Side-chain chemistry at the interface of a helical minibinder and aphrodisin

The site on aphrodisin considered here asks one small protein to satisfy several kinds of surface: a greasy N-terminal helix, strands and loops that mix nonpolar side chains with exposed backbone, and a helix where hydrophobic residues sit among glutamates. The binder, 76 residues in two helices, lays its first helix across all three.

The target sequence is: MVKILLLALVFSLAHAQDFAELQGKWYTIVIAADNLEKIEEGGPLRFYFRHIDCYKNCSEMEITFYVITNNQCSKTTVIGYLKGNGTYQTQFEGNNIFQPLYITSDKIFFTNKNMDRAGQETNMIVVAGKGNALTPEENEILVQFAHEKKIPVENILNILATDTCPE

The starting binder is: DEEDEELEEEIRIELIHARQQLRFAKEFERILKKALKKAGGGSKKSIRSELRAVRRRQKQLRAAIAALEAALEELQ

In silico complex, binder last:
């Protein structure tokens, strides 16, 4: 009885985090990477996001996206597993360590570090949204994130404008 | 007890999330301060509003972390 009441109070306070905002349809707006070849047209890390689902209090994050393979949209689903340091880990074109940084009602900023099978590391910032371009304020914030993460600003690519994949 | 173990695991997951979000909120505040210095007059109002919001969020996250830590101690 006392334990249940205490936990209801704790979860009410902790619910200030709203992972419900992650759930649903998301489209890639921009990708920035320190290895441009990976995110250029036909590149293996040029993700066209479609959906995010949280399971087990988002300790498992399912991400559904397309990549273009042989000039065709290839649908992929990965599951990110939450680690003790707050990052998620998954396998796609090698190893990935990613984390959401900034979540609003209409934009998510992620970082990802990919290590391909040859041992080549790629650091990325990905912005997903509801299909709207970045505002000037969001773009200024993105430029500061890129600088902080030592990703060249010229490596920020408009992915939304190139999205021809199905729903 | 199995219910206590499941509850403890849920609290630990929430604590991981809250600590990561606090760490990011502190980083985001620093980034917003830099963006404010570079912004034109039209963008400054929006960035200042976001700065106030992230500071409020930090306060909320600190309270949530304290409550989660207290609940975890009670279960142990």
């Amino acid at each position: 009885m006392v334990k249940i009441l205490l936990l209801a109070l704790v979860f009410s306070l902790a619910h200030a985090q709203d992972f419900a905002e992650l759930q649903g349809k998301w489209y890639t707006i921009v990708i920035a990477a320190d290895n441009l070849e990976k995110i250029e047209e036909g590149g293996p890390l040029r993700f066209y996001f479609r959906h995010i689902d949280c399971y087990k209090n988002c300790s498992e994050m399912e991400i559904t996206f397309y990549v273009i393979t042989n000039n065709q949209c290839s649908k992929t689903t990965v599951i990110g597993y939450l680690k003790g340091n707050g990052t998620y880990q998954t396998q796609f074109e090698g190893n990935n360590i990613f984390q959401p940084l900034y979540i609003t009602s209409d934009k998510i900023f992620f970082t990802n570090k990919n290590m391909d099978r040859a041992g080549q590391e790629t650091n990325m910032i990905v912005v997903a949204g509801k299909g709207n371009a970045l505002t000037p304020e969001e773009n200024e914030i993105l430029v500061q994130f890129a600088h902080e993460k030592k990703i060249p600003v010229e490596n920020i690519l408009n992915i939304l404008a190139t999205d021809t994949c199905p729903e | 007890d199995e219910e206590d173990e499941e509850l403890e695991e849920e609290i630990r997951i929430e604590l991981i999330h809250a600590r990561q979000q606090l760490r990011f909120a502190k980083e985001f505040e620093r980034i917003l301060k830099k963006a404010l210095k570079k912004a034109g007059g039209g963008s400054k109002k929006s960035i200042r509003s976001e700065l106030r919001a992230v500071r409020r969020r930090q306060k909320q996250l600190r309270a949530a972390i304290a409550a989660l830590e207290a609940a975890l101690e009670e279960l142990q």

Each reported effect rests on a predicted structure, so structures and outcomes alike are computed rather than measured. Every mutant is made from, and compared with, the best design so far, called the parent. Swaps always refer to binder residues.

The first mutant is E14F, in the first helix, where the glutamate hydrogen-bonds to target N57. Relative to the parent, the swap is predicted to make a better binder. The phenylalanine lies against target A14, F19 and N57, and burying a ring in this largely nonpolar patch probably repays the lost hydrogen bond. E14F is carried forward.

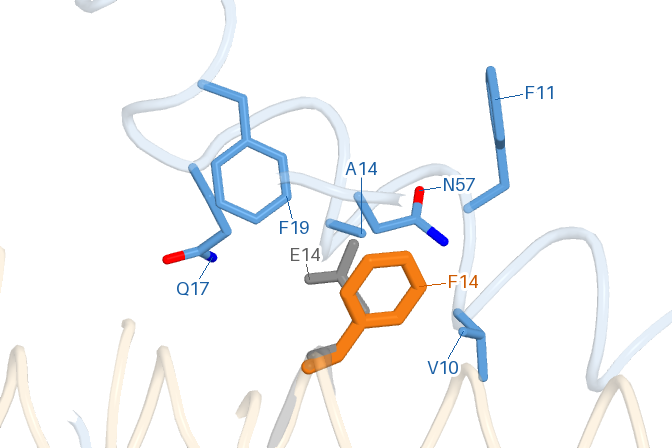
E14F, with the old side chain in gray, the new one in orange and target residues, including A14, F19 and N57, in blue. Dashes in these pictures mark polar contacts in a single prediction; the text goes by what most predictions agree on, which may be fewer bonds.

E27Q+I31A alters two residues farther along that helix: E27 forms a salt bridge with target K149, and I31 rests on target F145. The binder bearing both is predicted to underperform the parent. Q27 only grazes target L101, A31 touches target Q144, and binder K34 loses its salt bridge to target E148. Lost charge pairing and lost nonpolar bulk could each contribute, and the pair is discarded.

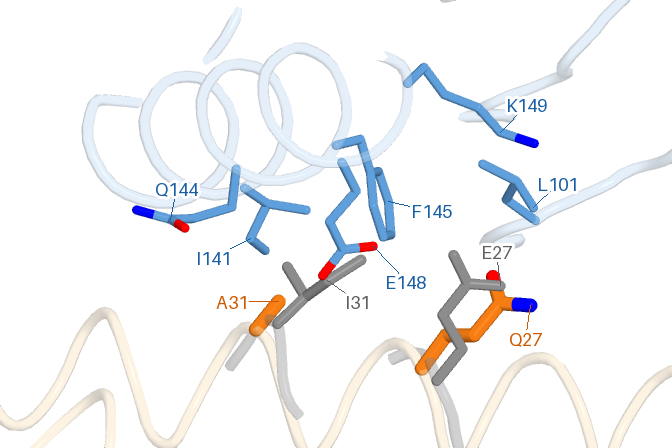
E27Q+I31A beside target L101, Q144, F145, E148 and K149.

R57F replaces a second-helix arginine that forms a salt bridge with target D18. For this variant, we would expect weaker binding than the parent's. The ring settles against target H15, which apparently does not make up for the ion pair. The arginine stays.

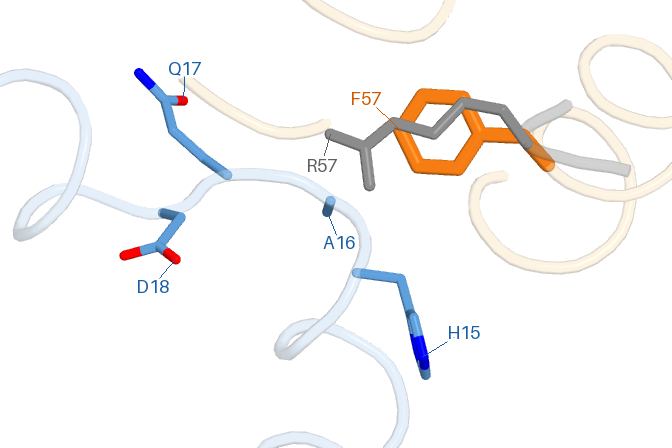
R57F near target H15 and D18.

E74A trims a glutamate near the binder's C-terminus that has no steady target contact in the parent. The swap likely ties with the parent on predicted binding. Alanine makes no lasting contact either, which suggests that little depends on this side chain, and the parent is kept.

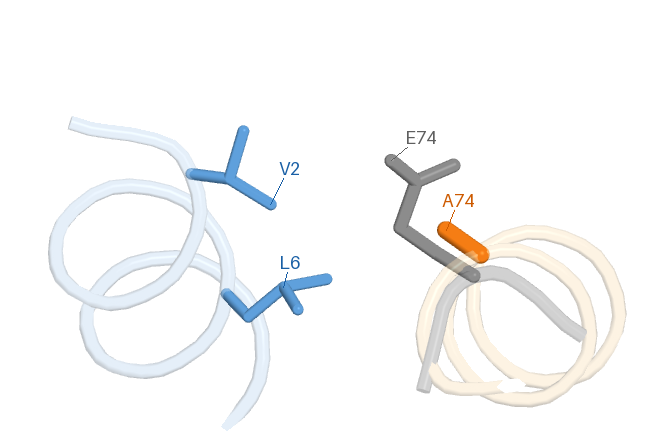
E74A with target V2 and L6.

I16V removes one carbon from a first-helix residue that lies on target L82 and G84. The modelled result is a poorer binder than the parent. Valine touches the same two residues, so the contacts alone do not explain the loss; the shorter side chain may simply fill the space less snugly. I16 is retained.

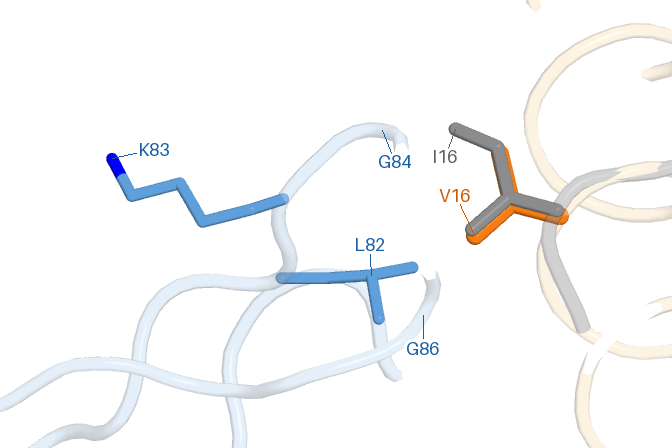
I16V against target L82, K83, G84 and G86.

I31E+R57F changes both the isoleucine on target F145 and the arginine paired with target D18. This mutant is predicted to underperform the parent by a wide margin. No reliable bound arrangement emerges, so new contacts cannot be described. Because R57F alone costs less, the glutamate probably adds damage, plausibly by bringing a charge against F145 and near the acidic target E148. Neither swap is kept.

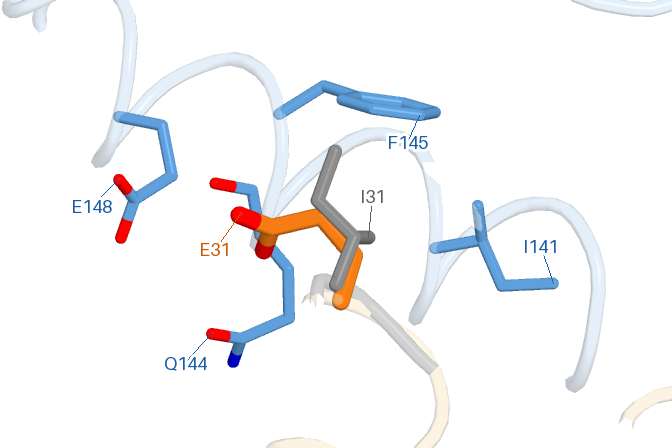
I31E, from the double mutant, with target I141, Q144, F145 and E148.

I47F enlarges a second-helix residue that only brushes target E137. We would expect this variant to bind more strongly than the parent. The ring reaches across target E137, E140 and I141, and binder K38 gains a salt bridge to target E140. The larger side chain seems to close a gap, covering the isoleucine and the nonpolar stems of the glutamates. The parent now carries E14F+I47F.

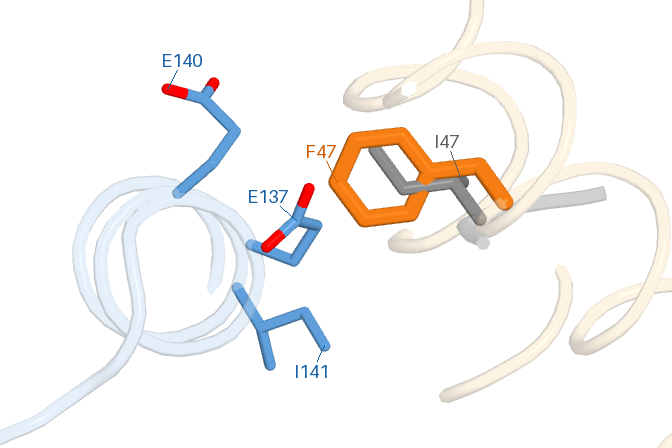
I47F alongside target E137, E140 and I141.

H17I replaces a first-helix histidine that nestles against target F19, C58 and L82 and hydrogen-bonds to the backbone of target N57. Against the parent, it likely loses on predicted binding. Isoleucine keeps only the L82 contact. The site appears to suit a flat ring with a polar nitrogen, and a branched hydrocarbon offers neither, so H17 remains.

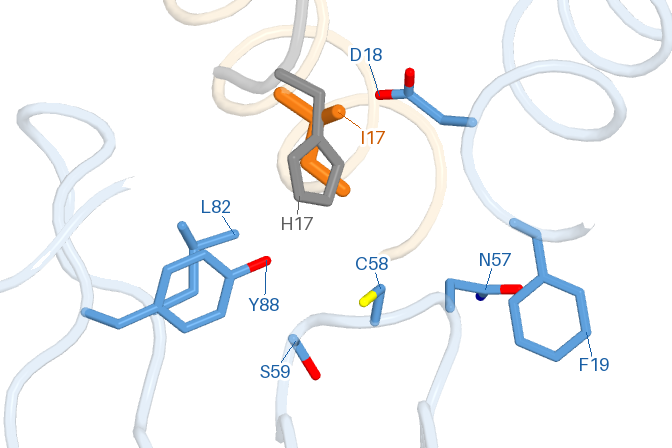
H17I among target F19, N57, C58 and L82.

F24Y+L68M makes a swap in each helix. F24 sits against target L101, Y102 and F145, while L68 touches target L13. The pair is predicted to make a far poorer binder than the parent. Y24 gives up Y102 and F145, keeps L101 and hydrogen-bonds to target Q99; M68 moves to target V10, and neighboring contacts along the target's N-terminal helix rearrange. Accommodating the hydroxyl may disturb the fit, but the methionine could also be responsible. Both are dropped.

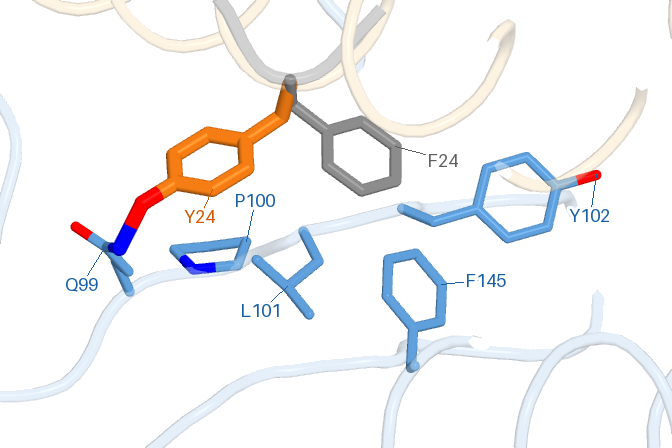
F24Y, from the double mutant, with target Q99, L101, Y102 and F145.

K45R exchanges one positive residue for another at a second-helix position with no stable hold on the target. The binder bearing it is predicted to perform like the parent. Arginine finds no partner either, which probably explains the tie, although the salt bridge from binder R57 to target D18 drops out of this model. The swap is not adopted.

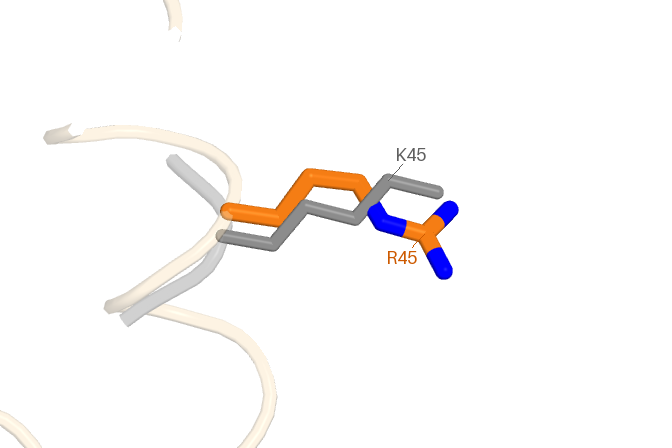
K45R, with no target residue close enough to be drawn.

K38R makes the same exchange in the first helix, where the lysine leans on target E140 and forms a salt bridge with it. We would expect binding on par with the parent's. Arginine reproduces both interactions, so either positive side chain seems to serve, and the parent is unchanged.

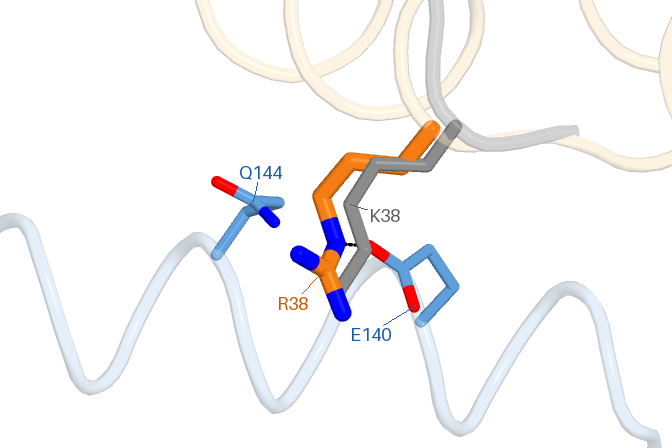
K38R near target E140 and Q144.

E50L puts a hydrocarbon in place of a second-helix glutamate that, in this parent, makes only glancing contact with target Y102. On predicted binding, it likely ties with the parent. Leucine just skims target I141, presumably burying too little surface to matter, and is not taken forward.

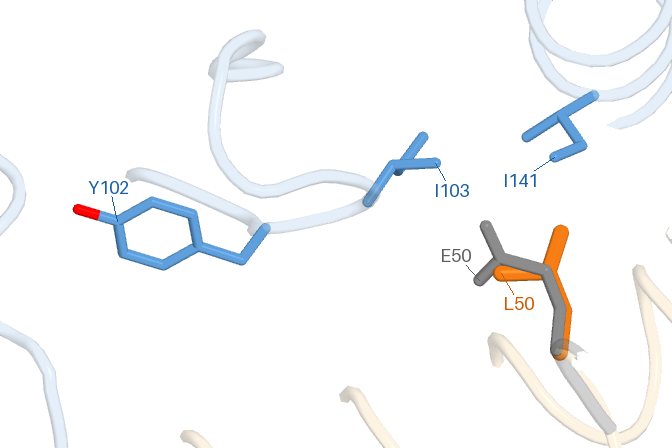
E50L with target Y102, I103 and I141.

F28I replaces a first-helix ring that lies against target Y102 and I141. Relative to the parent, the swap is predicted to make a poorer binder. Isoleucine touches Y102 and target F145 but loses I141, and binder F24 shifts from Y102 and F145 toward target Q99 and P100. The broad ring may be what keeps this hydrophobic cluster seated, and it stays.

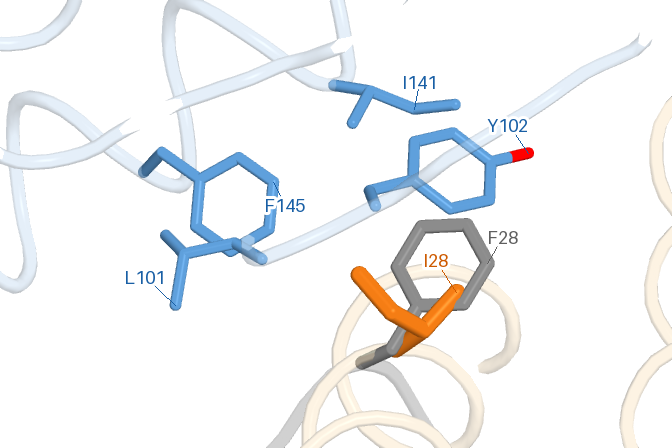
F28I among target L101, Y102, I141 and F145.

E10M+F24A changes two first-helix residues: E10, which hydrogen-bonds to target N57, and F24, which contacts target L101, Y102 and F145. The binder bearing both is predicted to outperform the parent. M10 scarcely reaches N57 and A24 touches only L101, while binder H17 gains a hydrogen bond to the backbone of target C58. Less bulk at position 24 might let the helix settle more closely, a reading compatible with the loss seen in the tyrosine mutant, but neither swap is tested alone and neither can take the credit. Both join the parent.

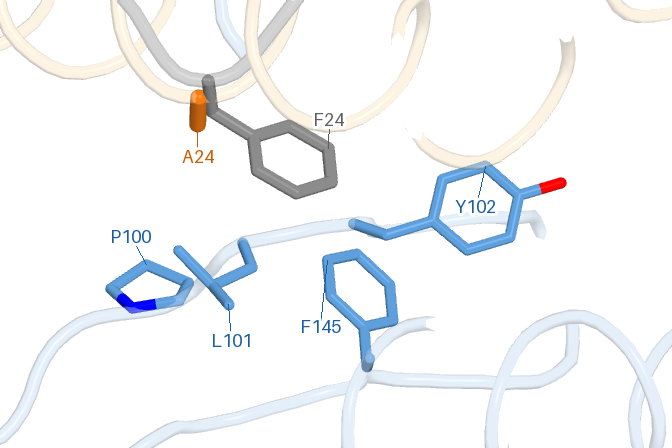
F24A, from the double mutant, with target P100, L101, Y102 and F145.

A35L+Q60E enlarges a first-helix alanine that lightly touches target E140 and Q144, and adds a charge at a second-helix position with no steady target contact. We would expect this variant to bind about as well as the parent. L35 lies on target E140, I141 and Q144, and E60 remains unengaged. Meanwhile binder I31 loses target I141 and binder R30 loses its salt bridge to target E148, so gains and losses may cancel. The pair is set aside.

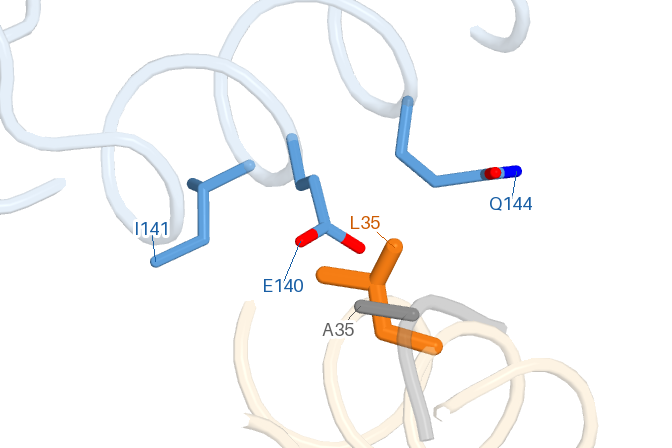
A35L, from the double mutant, beside target E140, I141 and Q144.

Q20N shortens a first-helix glutamine that rests on target G86 and hydrogen-bonds to target Q99 and the backbone of target P100. Against the parent, it likely loses on predicted binding. Asparagine keeps the G86 contact but neither hydrogen bond, and binder H17 loses its bond to target C58. The same amide, one carbon shorter, evidently falls short of its partners, so Q20 is kept.

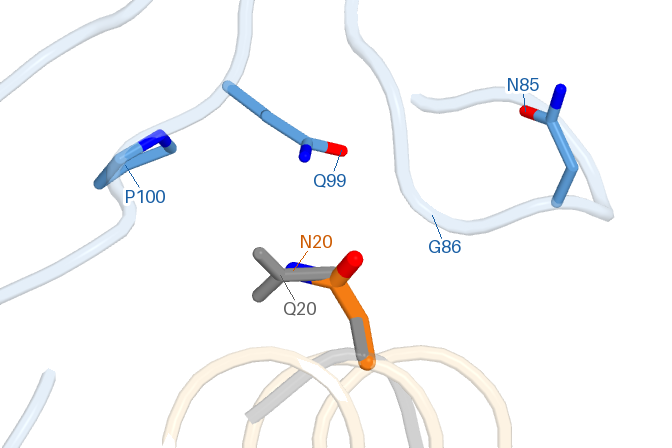
Q20N with target G86, Q99 and P100.

The best design overall is therefore E10M+E14F+F24A+I47F. It is predicted to bind far better than the starting binder, and its modelled interface is a confident one.

Its sequence is: DEEDEELEEMIRIFLIHARQQLRAAKEFERILKKALKKAGGGSKKSFRSELRAVRRRQKQLRAAIAALEAALEELQ

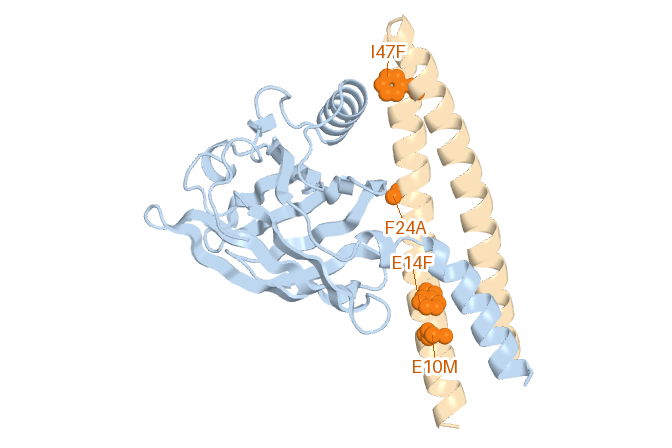
The final complex, with the target in pale blue, the binder in pale orange and the side chains that differ from the start as orange spheres.

For this target, the predictions favor aromatic rings at three binder positions: 14, against target A14 and F19; 28, against target Y102 and I141; and 47, over target E137, E140 and I141. They favor isoleucine over valine at 16 and, on the evidence of double mutants, a substantial nonpolar residue at 31. Among polar residues, they favor histidine at 17 for the backbone of target N57 and C58, glutamine at 20 for its reach to target Q99 and P100, and arginine at 57 opposite target D18, while lysine and arginine serve equally at 38. Alanine at 24 is favored in combination with methionine at 10, so more contact is not always better.

The changes to avoid, by the same predictions, are a negative charge at 31, shorter side chains at 16 and 20, isoleucine in place of the rings at 17 and 28, and the combinations E27Q+I31A and F24Y+L68M. The swaps tried at the loosely engaged positions 45, 50 and 74 make little predicted difference.